A nanobody against a Sel1 repeat protein

The surface covered by this nanobody was a mostly helical patch on a Sel1 repeat family protein from Alphaproteobacteria. It offered aromatic and aliphatic side chains, bordered by polar residues and glycine-containing loops.

Target sequence: MKFFVIAAHIFFLTAQNAFSQSFDKGFTAYMLGNYFQAIIEWRHKASLGSATAMANLGNMYEVGAGVEQDKVLAHQWYNLAASNGDVVARKNKQNLEKNMTELQISNARILAKKCMVSGYLDCD

Starting nanobody: QVQLQESGGGLVQAGGSLRLSCAASGHSISDYSMGWFRQAPGKEREFVGAINWFNGYKSYADSVKDRFTISRDNAKNTVYLEMNNLKPEDTAVYYCAATNPEEGKGVGGNGIPYWGQGTQVTVSS

Structure prediction before any mutation:
């Protein structure tokens, strides 16, 4: 029991630090218009489980900022963000579905699962 | 395109407070991610804080976290930077910035951020 409590505290502290540092670098690049660099920073933080980084990637693919617009990948990233507790990403995912076919949604869910079970390493 | 004008800068004593305003015209700020950068003499321009357009998420540089607050008032088309517990190290020209991802579509696309002209903040010891 003590071992699990210690692990939970370490995980929480690590996640908090990763969010702060990750978001600042990615959002800095984004505000400077350097969308490729922003995507690089956010993909790194998404690989560490950052729901905010996943939501930002979802928006980049939904809009096509710095990447080819791709509703399937946008849905994948919003889905992963929502699974990690991002309530706004859940709403964004649902809104995006209004303009997707059932096949596109099914494919996006498959990609999201593949991404998640790979530990966020196989996500594109 | 969106035009930005900062105001509210000036001389303030260490420990004091100041509120900067960034009035936007030409377009609604609700379509833009809005933020603040600053540049001290002899230093590179650095990120201070921003609000994401699509989810309202706010981010701050570690050096100003818990002292500065960014906010927006869509009805006044204005973004604010509340600066508390100011330090001499906060002395800089403060720039408002705006970017819209629609302007950087496609593979390898990049946005062009819009900048205000800056407002001087000087924090005396």
């Amino acid at each position: 029991m003590k071992f699990f409590v210690i692990a939970a505290h370490i995980f929480f502290l690590t996640a908090q630090n990763a969010f702060s540092q990750s978001f600042d670098k990615g959002f800095t690049a984004y505000m400077l218009g350097n969308y490729f660099q922003a995507i690089i920073e956010w993909r790194h933080k998404a690989s560490l489980g950052s729901a905010t980084a996943m939501a930002n990637l979802g928006n980049m693919y939904e809009v096509g900022a710095g990447v080819e617009q791709d509703k399937v990948l946008a849905h994948q990233w919003y889905n992963l963000a929502a699974s990690n507790g991002d309530v706004v990403a859940r709403k964004n995912k649902q809104n995006l579905e209004k303009n997707m076919t059932e096949l596109q949604i099914s494919n996006a869910r498959i990609l999201a699962k593949k991404c998640m079970v790979s530990g966020y390493l196989d996500c594109d | 395109q969106v035009q930005l004008q900062e105001s509210g800068g000036g001389l303030v004593q260490a420990g004091g407070s100041l509120r900067l305003s960034c009035a936007a015209s030409g377009h609604s700020i609700s379509d833009y991610s809005m933020g603040w950068f600053r540049q001290a003499p002899g230093k590179e321009r650095e990120f201070v804080g921003a609000i994401n357009w699509f989810n309202g998420y706010k981010s701050y540089a570690d050096s100003v976290k818990d002292r500065f607050t960014i906010s927006r008032d869509n009805a006044k088309n204005t973004v604010y930077l509340e600066m508390n517990n100011l330090k001499p190290e906060d002395t800089a020209v403060y720039y408002c910035a705006a970017t819209n991802p629609e302007e950087g579509k496609g593979v390898g696309g990049n946005g062009i951020p819009y900048w205000g002209q800056g407002t001087q903040v000087t924090v005396s010891s």

All structures and binding outcomes here were predicted by computer, and none was measured. Numbering is sequential along each chain, with no antibody scheme applied.

At the start, the binder's framework residues F37, F47 and W115 covered target T28, M31 and L32. Its second binding loop, CDR2, lay around target F27, while CDR3 reached target Y35 and the loop from G64 to E68. Each mutant was made from the parent sequence, meaning the best design up to that point, and every change was in the binder.

Changing G to A at position 104 and P to D at position 113 was expected to weaken binding greatly. Position 104 traded a backbone hydrogen bond with target G66 for packing against target Y35. D113 still touched target L32, but placed a charge beside a hydrophobic side chain. Either change could have been responsible.

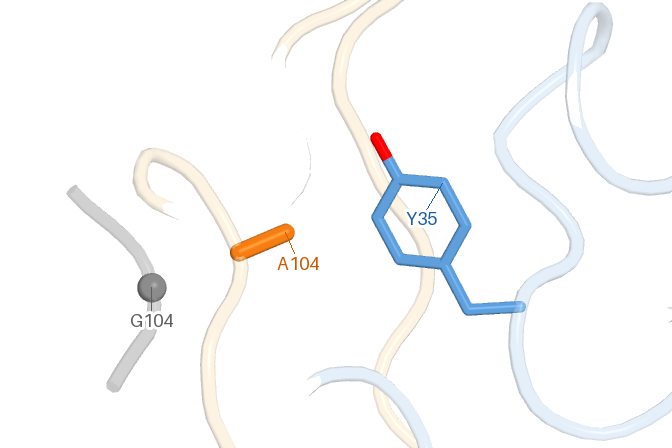
G to A at position 104 near target Y35, with the old residue in gray, the new in orange and the target in blue. Throughout, dashed lines are the polar contacts of just the one model drawn; only those that persist from model to model count as bonds in the text.

The binder bearing A to I at position 50 was predicted to stick far less well than the parent sequence. Alanine had fitted against target F27 and M31, whereas the mutant could not be placed reliably. There was probably too little room for a larger, branched side chain.

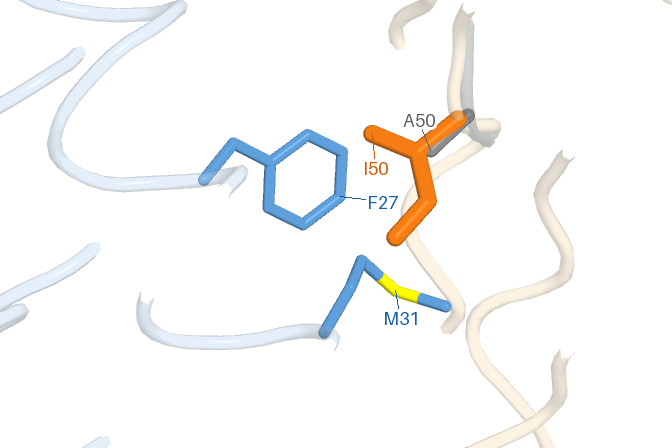
A to I at position 50, laid onto the parent's pose, with target F27 and M31.

The computed outcome of N to S at position 52 with T to V at position 99 was a more stable complex. S52 stayed against target F27 but lacked asparagine's hydrogen bond to target N56. V99 kept contact with target Y30 and M31 and replaced a hydrogen bond to target Y35 with packing, plausibly suiting these hydrophobic neighbors. Neither change was tested alone, and both entered the parent sequence.

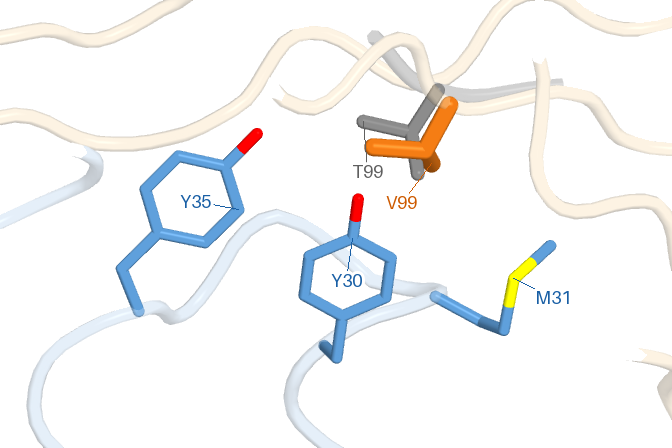
T to V at position 99, with target Y30, M31 and Y35.

In the predictions, G to K at position 35, Y to R at position 57 and G to L at position 111 appeared to compromise binding severely. Binder G35 had grazed target M31, Y57 had rested on target T52, and G111 had hydrogen-bonded to the backbone of target G33. No dependable complex emerged, so crowding by the lysine was only one possible cause.

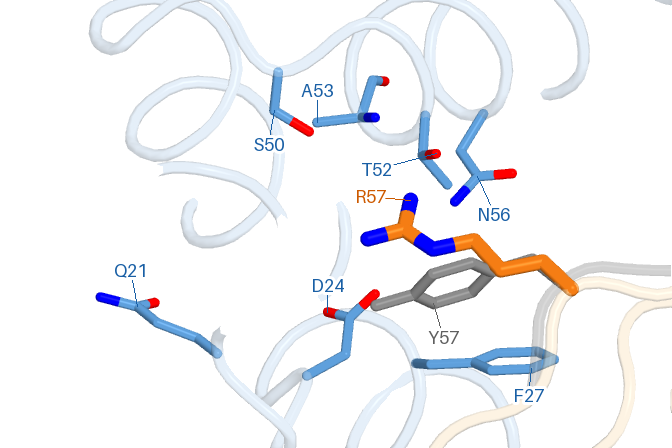
Y to R at position 57, laid onto the parent's pose, with target D24, F27 and T52.

The mutant with F to P at position 54, A to P at position 98 and G to R at position 111 was modelled as probably a much worse binder. In the parent, F54 lay against target A55 and N59, A98 brushed target M31, and G111 bonded to target G33. The mutant's placement was uncertain. Proline restricts the backbone and may have distorted either loop.

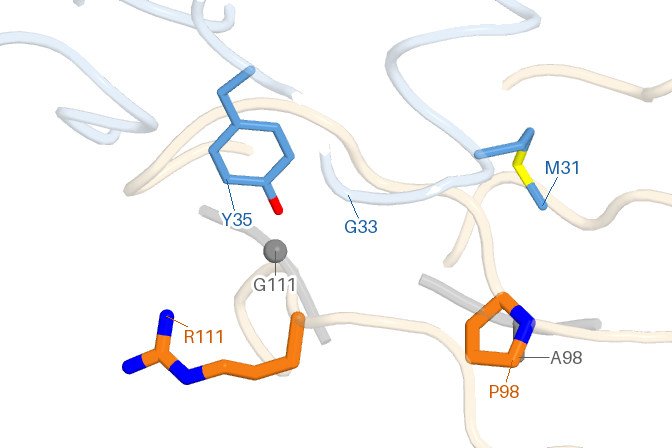
G to R at position 111 and A to P at position 98, laid onto the parent's pose, with target M31, G33 and Y35.

Versus the parent sequence, the mutant with K to R at position 105, G to K at position 106 and N to E at position 110 was predicted to bind about equally well. Position 105 exchanged packing on target G64 for a hydrogen bond to the backbone of target V63. E110 bonded to the backbone of target Y35 and F36, where asparagine had made little contact. Binder positions 106 and 108 lost their backbone bonds to the target loop, perhaps cancelling these gains. The changes were not kept.

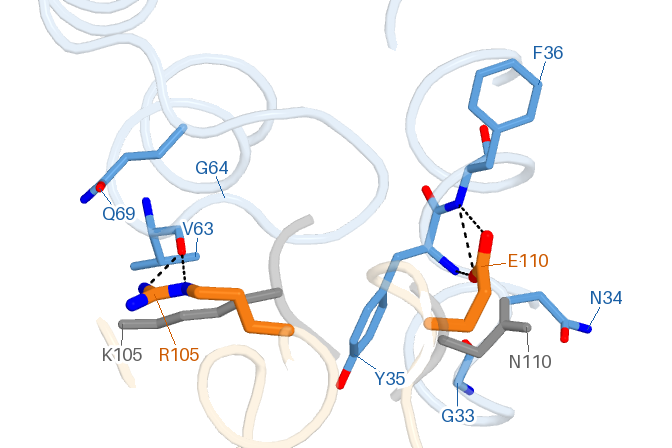
N to E at position 110 and K to R at position 105, with target Y35, F36, V63 and G64.

Changing G to P at position 35, A to L at position 97 and G to S at position 111 was expected to weaken binding sharply. Binder G35 and A97 had both lightly touched target M31, and G111 had bonded to target G33. With no trustworthy pose to inspect, crowding near M31 or a disturbed nanobody fold remained conjecture.

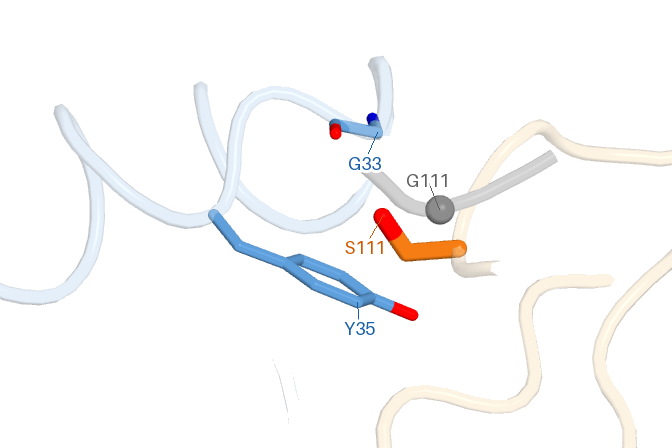
G to S at position 111, laid onto the parent's pose, with target G33 and Y35.

The binder bearing F to H at position 54 was predicted to hold the target far less well. Phenylalanine had packed against target A55 and N59, and the histidine mutant found no convincing placement. This single change suggested that the site preferred a nonpolar ring to a smaller, polar one.

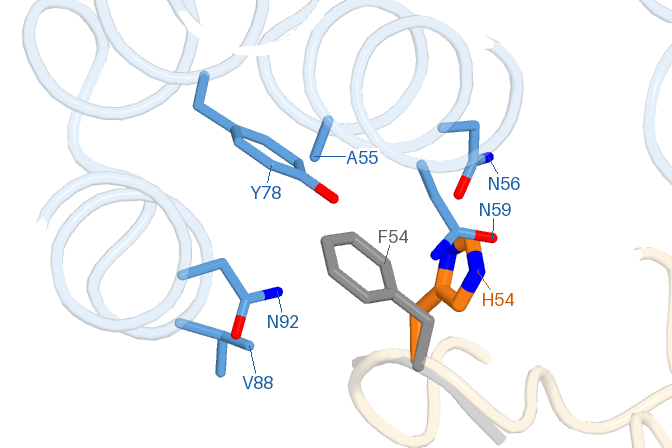
F to H at position 54, laid onto the parent's pose, with target A55, N56 and N59.

The modelled outcome of Y to H at position 57, N to L at position 110 and P to W at position 113 was a strongly destabilized complex. Y57 had contacted target T52, N110 had skimmed target G33 through Y35, and P113 had sat on target L32. Tryptophan may have been too bulky, but the pose was too uncertain to assign blame.

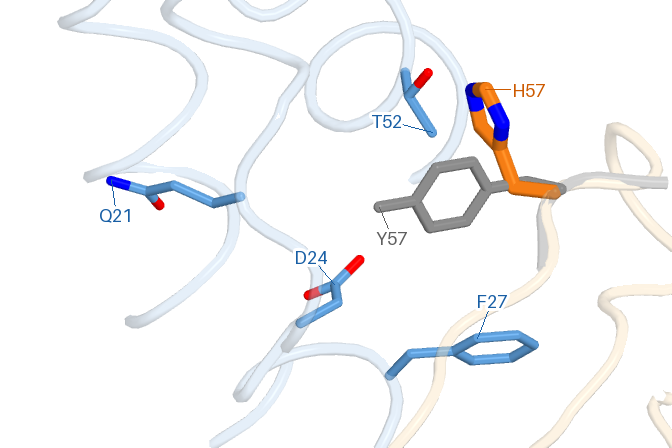
Y to H at position 57, laid onto the parent's pose, with target D24, F27 and T52.

By computation, E to Y at position 102, G to S at position 104 and P to T at position 113 appeared to boost binding. Y102 packed against target V63, which glutamate had hardly reached. T113 hydrogen-bonded to the backbone of target M31, L32 and G33, whereas proline, lacking a donor, had only leaned on L32. These gains presumably outweighed losses that included the bond from position 104 to target G66. All three changes joined the parent sequence.

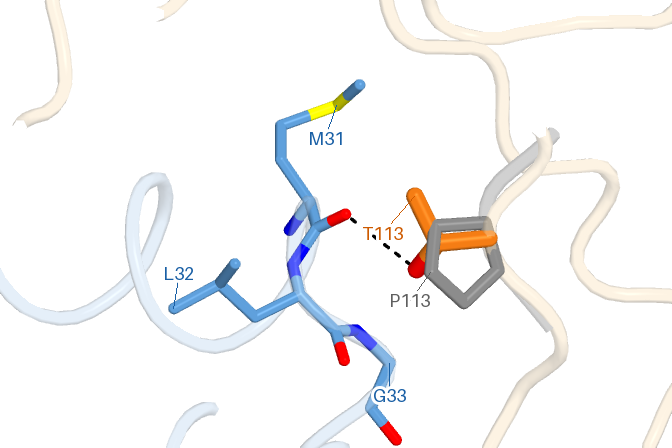
P to T at position 113, with target M31, L32 and G33.

The mutant with Y to R at position 57, P to D at position 101 and T to S at position 113 was computed to be probably a worse binder. R57 gave up contact with target F27 and formed a salt bridge with target D86. D101 hydrogen-bonded to target Y30 and Y35, which proline had only grazed, while S113 bonded only to target L32. Burying charged groups may have cost more than the new bonds repaid.

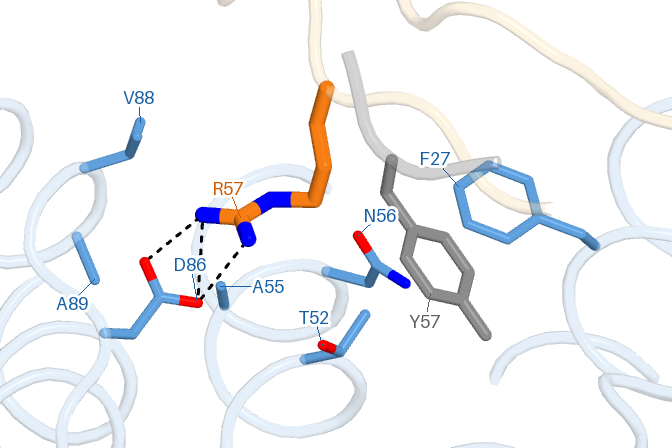
Y to R at position 57, with target F27, T52 and D86.

Versus the parent sequence, the mutant with S to M at position 52 was probably the stronger binder in the predictions. Serine had touched target F27, and methionine reached target Y30 as well. Its long, flexible, nonpolar side chain likely filled space beside these rings. Binder S33 also gained a hydrogen bond to target Y30, and W53 met target N59, although A50 and Y57 slipped off target F27. The change was carried forward.

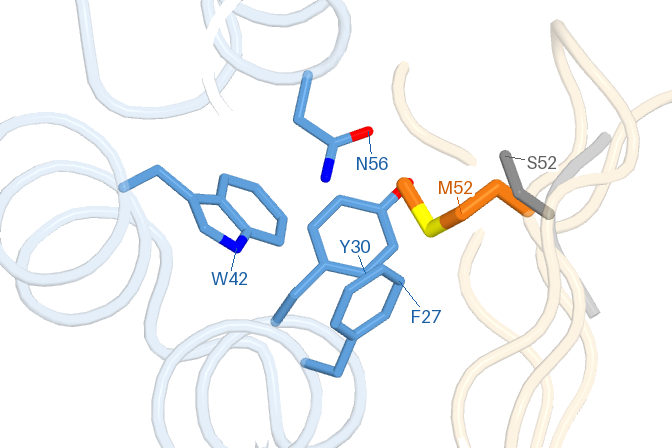
S to M at position 52, with target F27, Y30, W42 and N56.

Changing S to N at position 33, F to M at position 54 and N to D at position 110 was expected to weaken binding. N33 preserved serine's contacts with target Y30. M54 kept target N59 but lost target A55 and N56, and D110 lost target N34 and F36. Reduced coverage at either site could explain the decline.

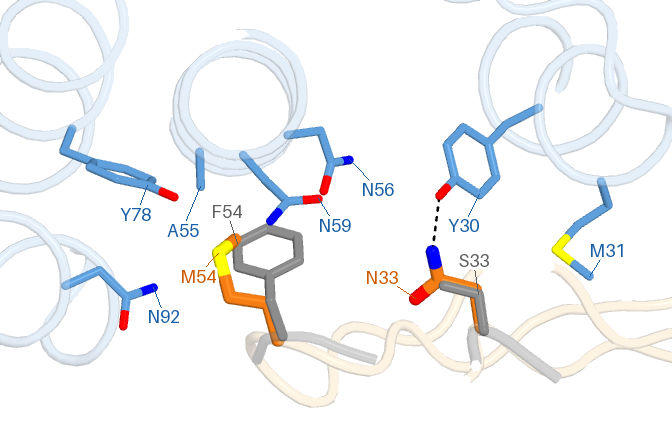
F to M at position 54 and S to N at position 33, with target Y30, A55, N56 and N59.

The binder bearing D to S at position 31 and N to I at position 110 was predicted to stick about as well as the parent sequence, which was retained. Position 31 made no lasting contact in either form. I110 merely brushed target G33, giving up asparagine's bonds to the backbone of target Y35 and F36, so those bonds seemed dispensable.

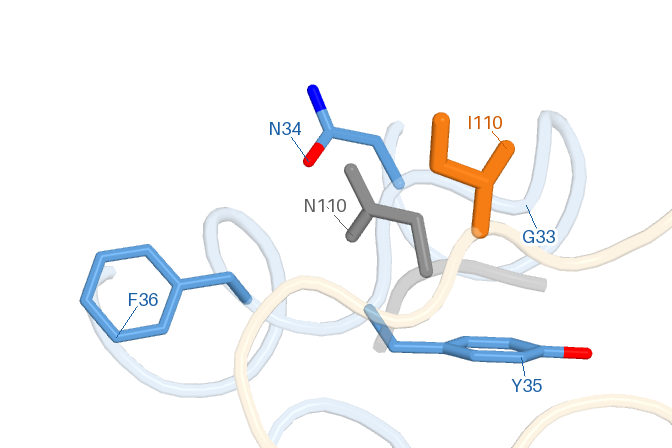
N to I at position 110, with target G33, N34, Y35 and F36.

The predicted outcome of D to S at position 31 with T to V at position 113 was a complex of similar stability. Position 31 again stayed out of contact. Valine, shaped like threonine but lacking its hydroxyl, replaced the bonds to the target backbone with packing on target L32, apparently an even trade. Neither change was kept.

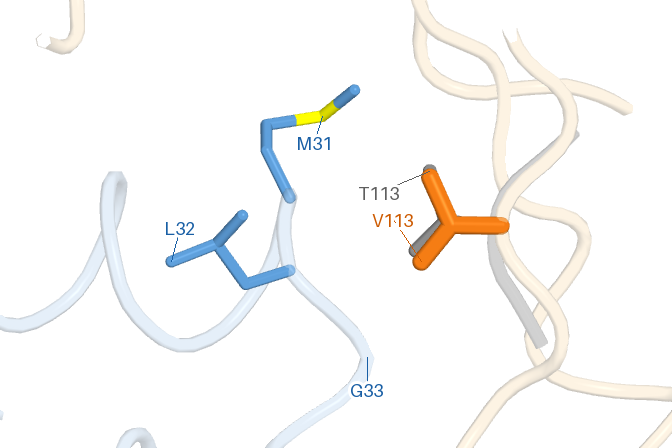
T to V at position 113, with target M31, L32 and G33.

As modelled, S to A at position 59, V to T at position 99 and G to K at position 111 appeared neutral and were not adopted. A59 still touched target F27, T99 regained its hydrogen bond to target Y35, and K111 lost glycine's backbone bond to target G33. Glycine was therefore not essential at position 111, nor was valine clearly superior at 99.

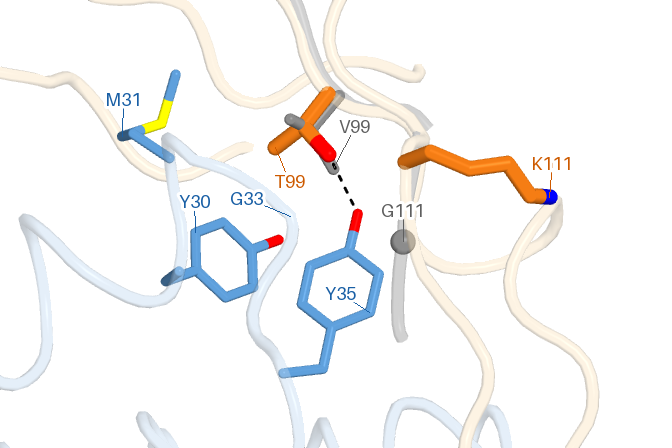
V to T at position 99 and G to K at position 111, with target Y30, M31, G33 and Y35.

G to D at position 56 was computed to be probably a neutral change. Neither residue engaged the target steadily, so the new charge likely faced solvent. The parent sequence stood.

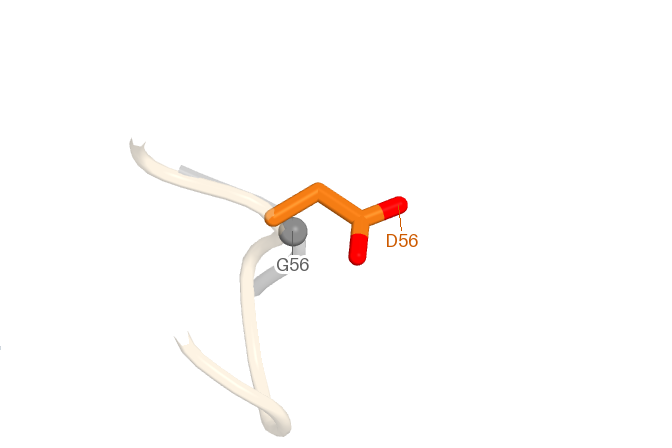
G to D at position 56, with no target residue close enough to draw.

Versus the parent sequence, the mutant with G to K at position 106 was predicted to be about as good a binder, and it was not kept. The glycine had bonded to target G64 and V67 in the starting design, but had no steady contact in this parent, and lysine added none.

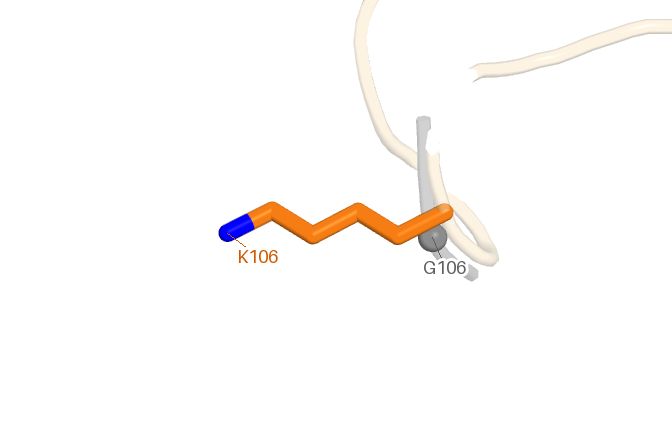
G to K at position 106, with no target residue close enough to draw.

The best design combined N to M at position 52, T to V at position 99, E to Y at position 102, G to S at position 104 and P to T at position 113. It was predicted to bind far better than the starting nanobody, with a confidently modelled interface.

Final sequence: QVQLQESGGGLVQAGGSLRLSCAASGHSISDYSMGWFRQAPGKEREFVGAIMWFNGYKSYADSVKDRFTISRDNAKNTVYLEMNNLKPEDTAVYYCAAVNPYESKGVGGNGITYWGQGTQVTVSS

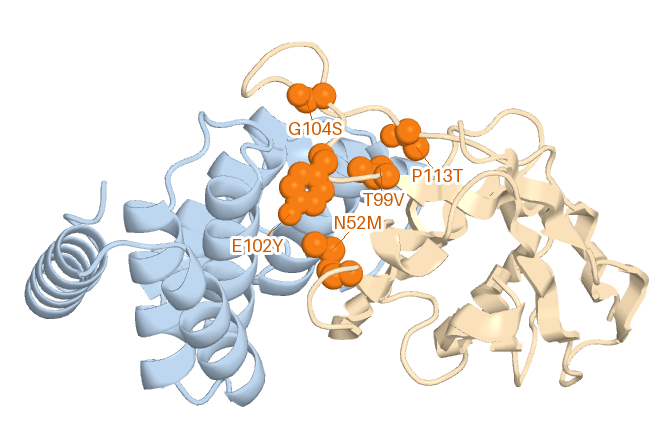
The final complex, with the target in pale blue, the binder in pale orange and the changed side chains as orange spheres.

Overall, the predictions favored close nonpolar packing over target F27, Y30, M31 and L32. In the binder, this meant methionine at 52 and a small alanine at 50, supported by the unvaried framework aromatics F37, F47 and W115. Phenylalanine was preferred at 54, against target A55, N56 and N59. Valine or threonine served at both 99 and 113, and tyrosine at 102 covered target V63, though its benefit was never isolated. Binder positions 31, 56, 106 and 110 tolerated some variety. The predictions argued against bulk at 50 and histidine at 54. Less certainly, since these changes came in groups, they also disfavored replacing Y57, enlarging the small residues at 35, 97 and 98, and placing aspartate or tryptophan at 113.